# Minibinder design against Frankiaceae 2-phosphoglycerate kinase

The target is 2-phosphoglycerate kinase from Frankiaceae.

Target sequence: MATPETTIHIVYGIPCVGKSTGAVAFAHHRAIRTVVQTDYLREVQRAYVDLERVPVLAKVTHTAWELYGSPTQHNIVTGFADHAAAIAPAIGQVVRKLVLDGFDAVVEGAHFHSPIIAALRDENRTAHIRATLLIVRTAEELRKRVAQKGRDRADGNPLKEWQDNIPFMLTIQDYLIADARGKDIEVSTADEWRRSWNPTDVPSST

Starting binder: MLEFIIKFHEINFNAAYTIRLDKGGEPESYRIVKRLQREAKQLKANLEAYPVGPEEEENKAAALADIDRLLRIMQRFLDSH

Here is the predicted structure of the unmutated complex.
């Protein structure tokens, strides 16, 4: 008798687009017990990697460009891509384990773009690797989401610092949208994505 | 410019991935990195010829410098193989 193939659902995008909330809701809807957050994989790596030797790992998604010079489009994307590439081996090990054990899972985080997704598909040919890029359609929506995130953190002046980074986050998103074309990656807002697998739910605020 | 940046990161990731997984002197790794080197040289030539306005000159220069860095990384690998 044929054994069902494992499905790994990758949910990715810039910070504050609703990845975590959407991933949890999706996992619940599909009775998927495993949700992996790549932010935590990064934290494990930071405990073992010499950050002087891999300084991009000490940065976050939207500030890694600082290692390369001025915030040109290329430097912003390169900082993002190098940061994601530093985390990609950990992502690969976790995905491989889930596939070998036969567990469906949701893997969510900012640390993806098409080359990483392609490598995961190539390494795990017995599984379905489904990828969804979540976006915001307006800068105002991102500003609102960043403001909410800033109020939820116990940092010094977190709101202003996060608001100043919005152009870099949108630059990364522009790259991710174009990068996803023709790569078997679904692109949608968090709300559109939710409606695609739960059409009776129409929450604009949830 | 965005198309050049996308292609650069496809090459850059695949080169780094191949170099990391090489177990020492494997002919397939050499062949893959040599192909990626050709693609990066072509990307560099295409970007050099691509006209940009003054507002994008810094972006183009950054991209060209990064392609040169990638070419050096790949050449070191090929030389050691």
């Amino acid at each position: 008798m044929a054994t069902p193939e494992t499905t790994i659902h990758i949910v990715y995008g810039i910070p504050c687009v609703g990845k975590s909330t959407g991933a949890v809701a999706f996992a619940h809807h599909r009775a998927i017990r495993t949700v992996v957050q790549t932010d935590y994989l990064r934290e494990v790596q930071r405990a073992y990697v010499d950050l002087e030797r891999v300084p991009v790992l000490a940065k976050v998604t939207h500030t890694a460009w600082e290692l390369y010079g001025s915030p040109t489009q290329h430097n912003i994307v390169t900082g993002f891509a190098d940061h994601a590439a530093a985390i990609a081996p950990a992502i690969g090990q976790v995905v491989r384990k889930l596939v070998l054990d036969g567990f469906d899972a949701v893997v969510e985080g900012a640390h993806f773009h098409s080359p990483i997704i392609a490598a995961l598909r190539d390494e795990n040919r017995t599984a379905h690797i489904r990828a969804t890029l979540l976006i915001v359609r307006t800068a105002e929506e991102l500003r609102k989401r960043v403001a909410q995130k800033g109020r939820d953190r116990a940092d010094g002046n977190p709101l202003k610092e996060w608001q100043d980074n919005i152009p870099f986050m949108l630059t990364i998103q522009d790259y991710l949208i174009a990068d996803a074309r023709g790569k078997d990656i679904e692109v949608s807002t968090a709300d559109e994505w939710r409606r695609s697998w739960n059409p009776t739910d129409v929450p604009s605020s949830t | 410019m965005l198309e050049f940046i996308i292609k650069f990161h496809e090459i850059n990731f695949n080169a780094a991935y191949t170099i990391r997984l090489d177990k020492g002197g494997e002919p397939e790794s050499y062949r893959i990195v040599k192909r990626l080197q050709r693609e990066a040289k072509q990307l560099k030539a295409n970007l050099e010829a691509y006209p940009v306005g003054p507002e994008e000159e810094e972006n183009k220069a950054a991209a060209l410098a990064d392609i040169d860095r990638l070419l050096r990384i790949m050449q070191r690998f090929l030389d050691s193989h």

All structures here are computed models, and every effect on binding is predicted from them rather than measured.

1. After I5→N and Y17→M in binder helix 1, predicted affinity is far lower than for the starting design, which remains the baseline. Binder I5 lies against target Q73, H74, V77 and Y175, while binder Y17 touches target A119 and hydrogen-bonds to E123. The candidate cannot be placed reliably on the target. Either the new polar amide or the missing aromatic ring and hydroxyl could be responsible.

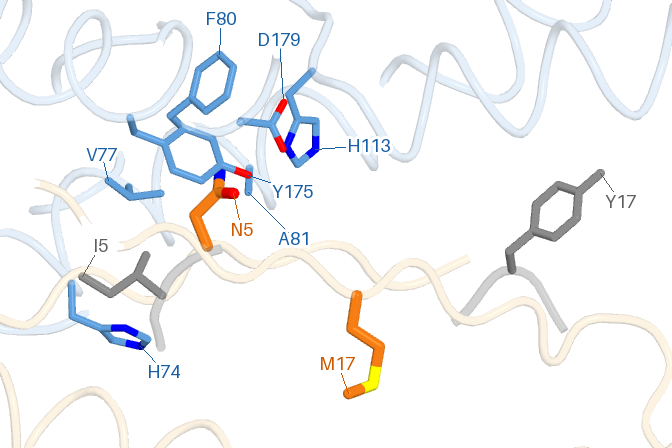
I5→N and Y17→M, with old side chains gray, new ones orange and target residues, including H74, V77 and Y175, blue. The close-ups each come from a single predicted structure, whose polar contacts are dashed; the text counts only contacts that most of the models share.

2. F13→A is likely very detrimental to binding relative to the baseline. The binder's phenyl ring covers a nonpolar patch formed by target P115, I116 and A119, and with alanine no dependable binding mode emerges. A methyl group is probably too small to cover that surface.

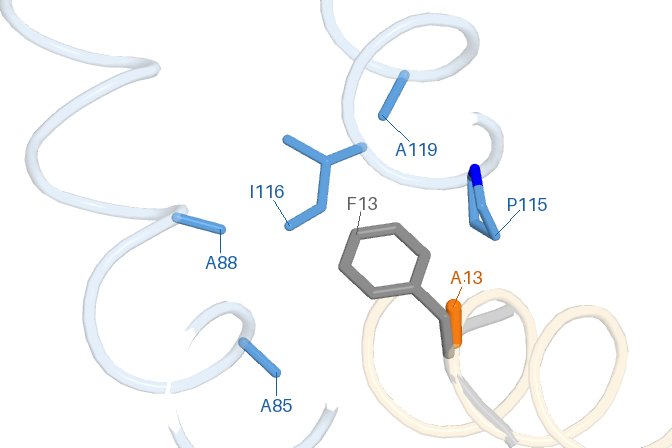
F13→A overlaid on the baseline, near target P115, I116 and A119.

3. On this prediction, F13→Y would make binding stronger. The binder's ring keeps target P115 and I116 and exchanges A119 for A85. The added hydroxyl has no evident hydrogen-bond partner on the target, so the gain may come from a better fit on the patch. This candidate becomes the baseline.

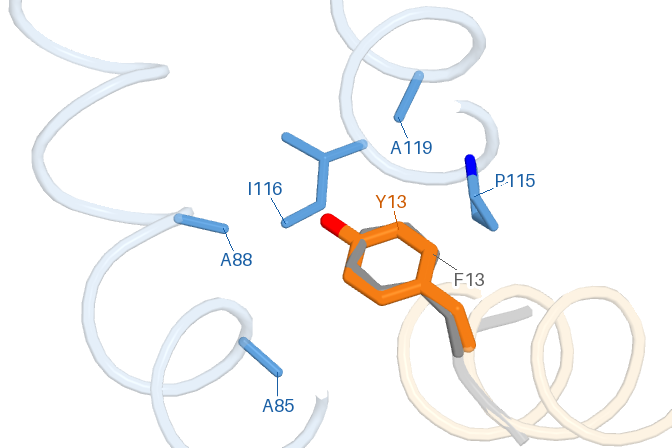
F13→Y beside target A85, P115, I116 and A119.

4. After H9→W, expected affinity is much lower. Binder H9, on helix 1, hydrogen-bonds to target T78 and rests against T78 and A81. The tryptophan candidate has no trustworthy docked position, possibly because the larger ring cannot fit while preserving that bond.

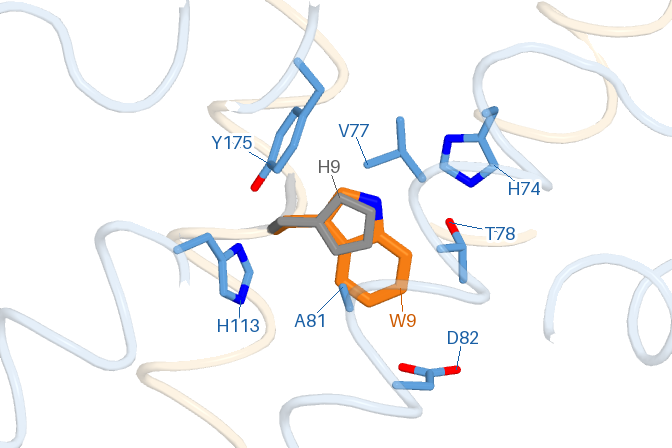
H9→W overlaid on the baseline, near target V77, T78 and A81.

5. A62→G is predicted to be highly detrimental to binding. Binder A62, on helix 3, touches target H74, whereas glycine makes no lasting contact. The binder shifts, its F8 and A63 leave target H74, and its D66 loses a hydrogen bond to the same residue. The methyl group may help seat that histidine, and glycine may also loosen the helix.

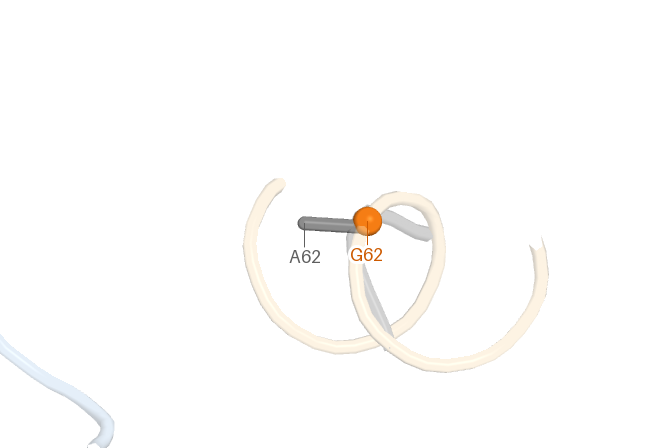
A62→G, with the baseline binder superimposed on the candidate.

6. In the model, I6→T would make binding much weaker. Both side chains, on binder helix 1, meet target Y175, A178 and D179. Contacts even appear elsewhere, including binder L2 with target D174 and binder H9 with target Y175, so the contacts do not explain the loss. A hydroxyl may be poorly suited to this partly nonpolar surface.

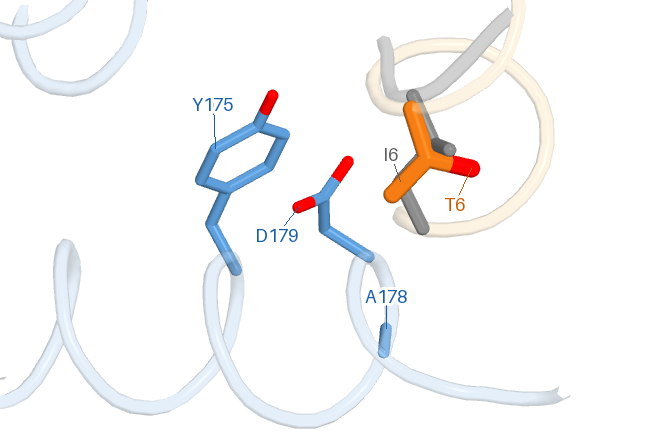
I6→T beside target Y175, A178 and D179.

7. After I6→V and E58→D, computed affinity is about the same. Binder V6 keeps the three partners of isoleucine, and binder H9 gains target Y175. On helix 3, binder E58 hydrogen-bonds to target S70 and leans on T72, while the shorter aspartate only grazes T72. The mutations could each be neutral or could cancel, and the baseline is unchanged.

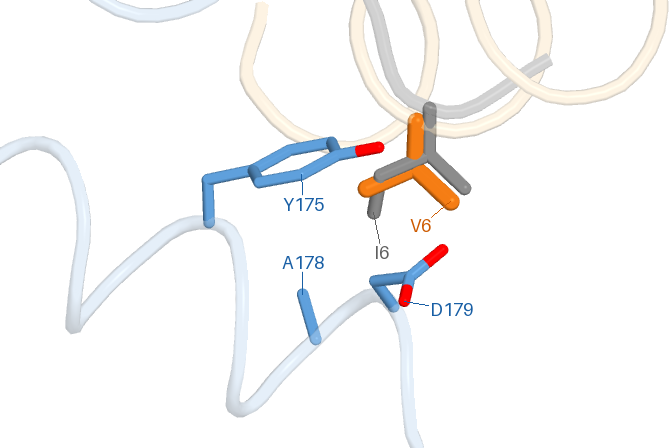
I6→V with target Y175, A178 and D179.

8. E58→M is expected to harm binding greatly relative to the baseline. Methionine gives up the hydrogen bond to target S70 and only brushes S70 and T72. Aspartate also lacks that bond in candidate 7, so the larger cost here may come from replacing an acidic group with a nonpolar one, although V6 complicates the comparison.

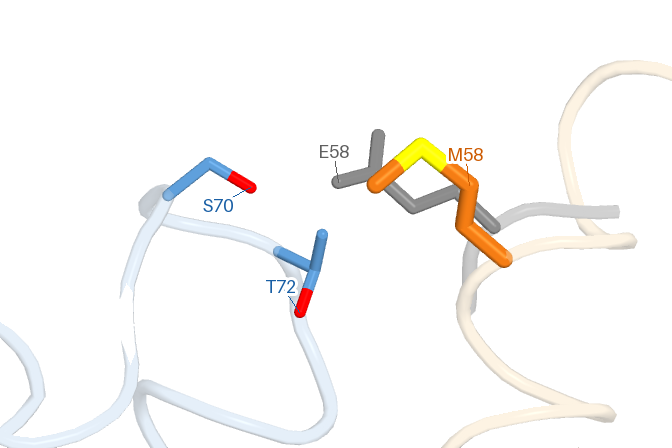
E58→M beside target S70 and T72.

9. On this prediction, Y17→F would weaken binding sharply. The mutation removes only the hydroxyl of binder Y17, yet the candidate's position on the target becomes uncertain. This suggests that the hydrogen bond to target E123 matters, and that a ring lying against target A119 and E123 is not enough.

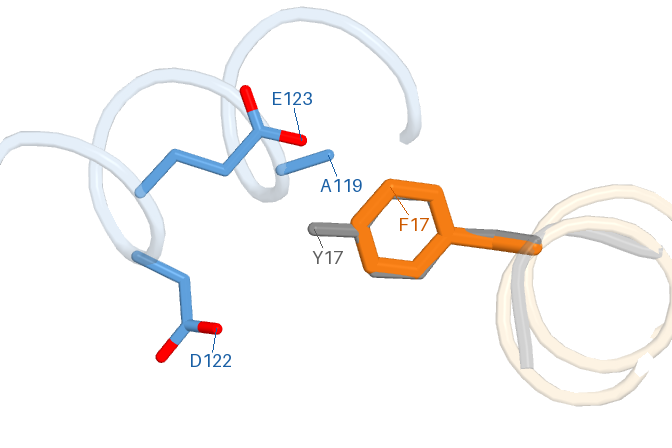
Y17→F overlaid on the baseline, near target A119, D122 and E123.

10. After L2→Y, modelled affinity is far lower. Binder L2, at the start of helix 1, sits against target Y175 and A178. Tyrosine keeps Y175, leaves A178, reaches target D174 and hydrogen-bonds to Q73. Elsewhere, binder Y13 gains target A119 and binder I5 loses target H74. The bulky ring may disturb the seating of the helix more than its new bond repays.

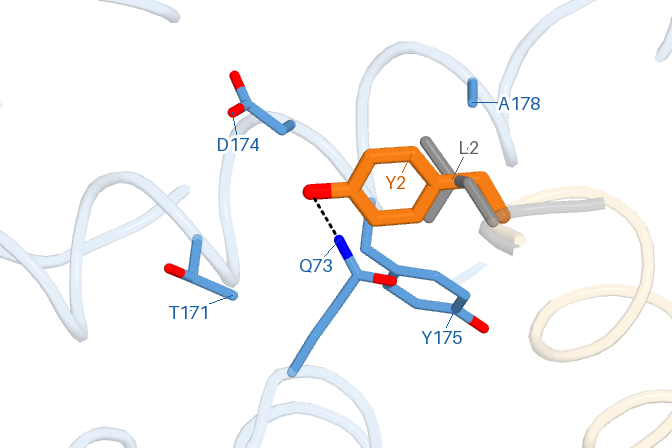
L2→Y beside target Q73, D174, Y175 and A178.

11. H9→T is likely very detrimental to binding. No reliable complex is predicted, and threonine is probably too short to reproduce histidine's contacts with target T78 and A81. Since tryptophan also fares badly, the site appears to need a particular size and hydrogen-bond geometry.

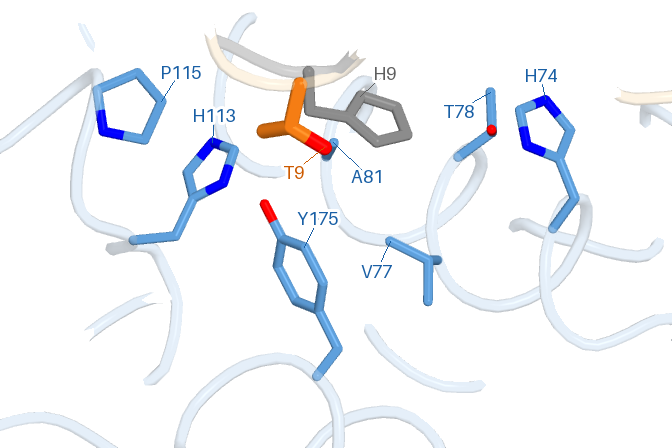
H9→T overlaid on the baseline, near target T78, A81 and Y175.

12. According to the model, L2→V would make binding far weaker. Leucine reaches target Y175 and A178, whereas the valine candidate finds no convincing placement. Valine is nonpolar too, but its shorter reach and lower preference for helices may count against it.

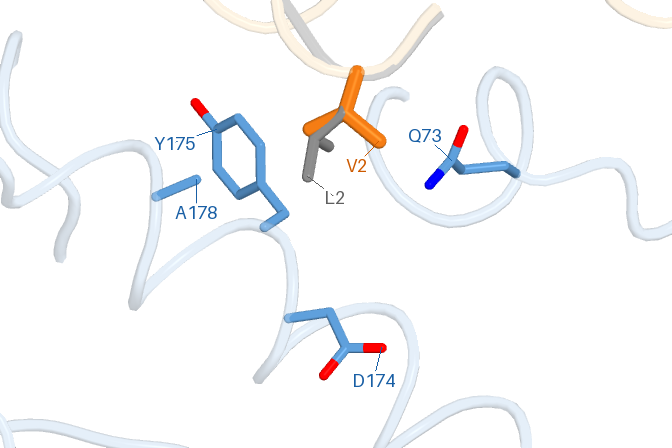
L2→V overlaid on the baseline, near target Y175 and A178.

13. After R20→W, predicted affinity drops steeply. Binder R20, on helix 1, makes only glancing contact with target P89, yet with tryptophan the binding mode is poorly defined. So slight a contact does not account for the result, though added bulk or lost charge could contribute.

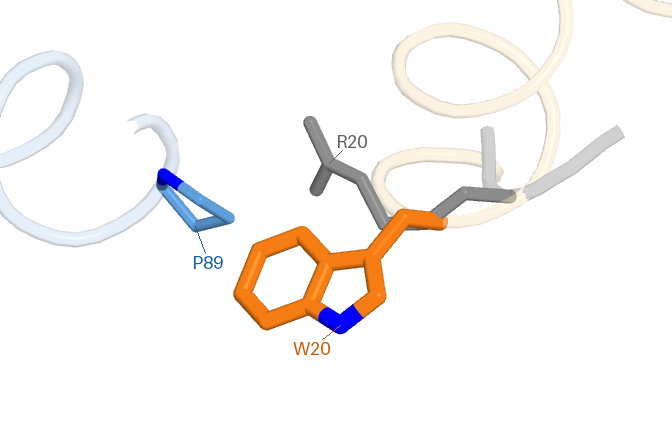
R20→W beside target P89.

14. I6→V and A16→K together are predicted to benefit binding. Binder V6 retains target Y175, A178 and D179, while position 16 on helix 1 has no persistent target contact as either residue. Binder H9 gains packing against target Y175, as does binder N59 against target Q73, but both changes also accompany the unfavorable I6→T. The contacts therefore leave the gain unexplained, and neither mutation is tested alone. Both join Y13 in the baseline.

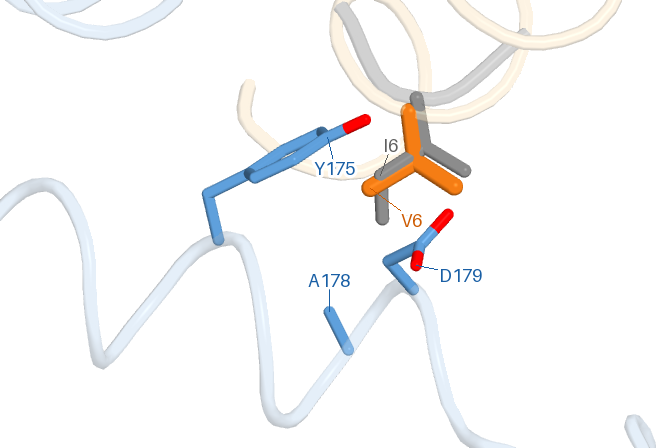
I6→V against target Y175, A178 and D179.

15. On this prediction, D66→S would make binding stronger. On binder helix 3, both aspartate and serine touch target H74 and hydrogen-bond to it, so the contacts show no clear cause. A small neutral hydroxyl may supply the bond at less cost than a carboxylate, which is harder to strip of water. The mutation is kept.

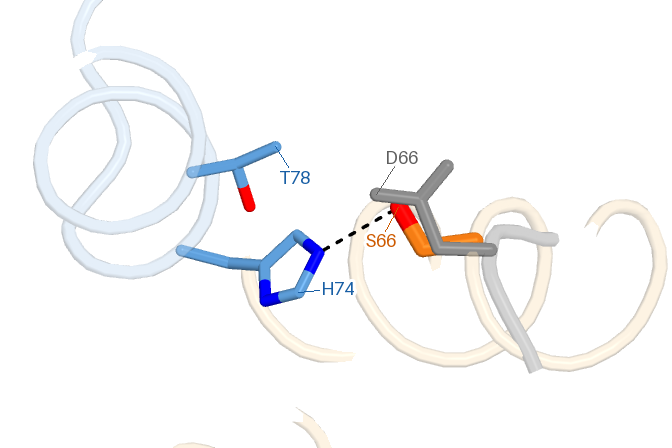
D66→S beside target H74 and T78.

The best design is candidate 15, which carries I6→V, F13→Y, A16→K and D66→S and is predicted to bind far better than the starting design.

Final binder: MLEFIVKFHEINYNAKYTIRLDKGGEPESYRIVKRLQREAKQLKANLEAYPVGPEEEENKAAALASIDRLLRIMQRFLDSH

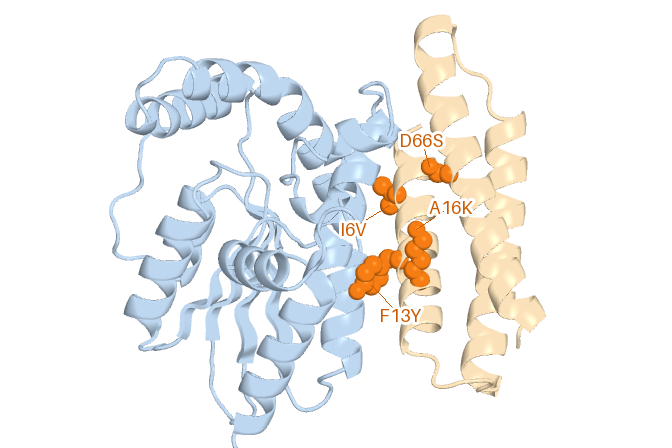
The whole final complex, with the target pale blue, the binder pale orange and the side chains that differ from the start as orange spheres.

On binder helix 1, the predictions favor nonpolar side chains of fitting size around target Y175: leucine at 2, isoleucine at 5 (changed only as part of a pair), and valine or isoleucine at 6. Further along, they favor histidine at 9 for its bond to target T78, an aromatic ring at 13, preferably tyrosine, over target P115 and I116, and tyrosine at 17 for its bond to target E123. Lysine at 16 is supported only in combination with V6.

On helix 3, the favored arrangement centers on target H74. Binder A62 and A63 flank it together with F8 from helix 1, binder N59 bonds to the backbone of target Q73 and H74, and serine is preferred to aspartate at 66. An acidic residue at binder position 58 appears to suit the target loop at S70 and T72.

The predictions argue against shrinking binder positions 2, 9, 13 or 62, placing larger aromatics at 2, 9 or 20, using threonine at 6 or methionine at 58, and removing the hydroxyl at 17.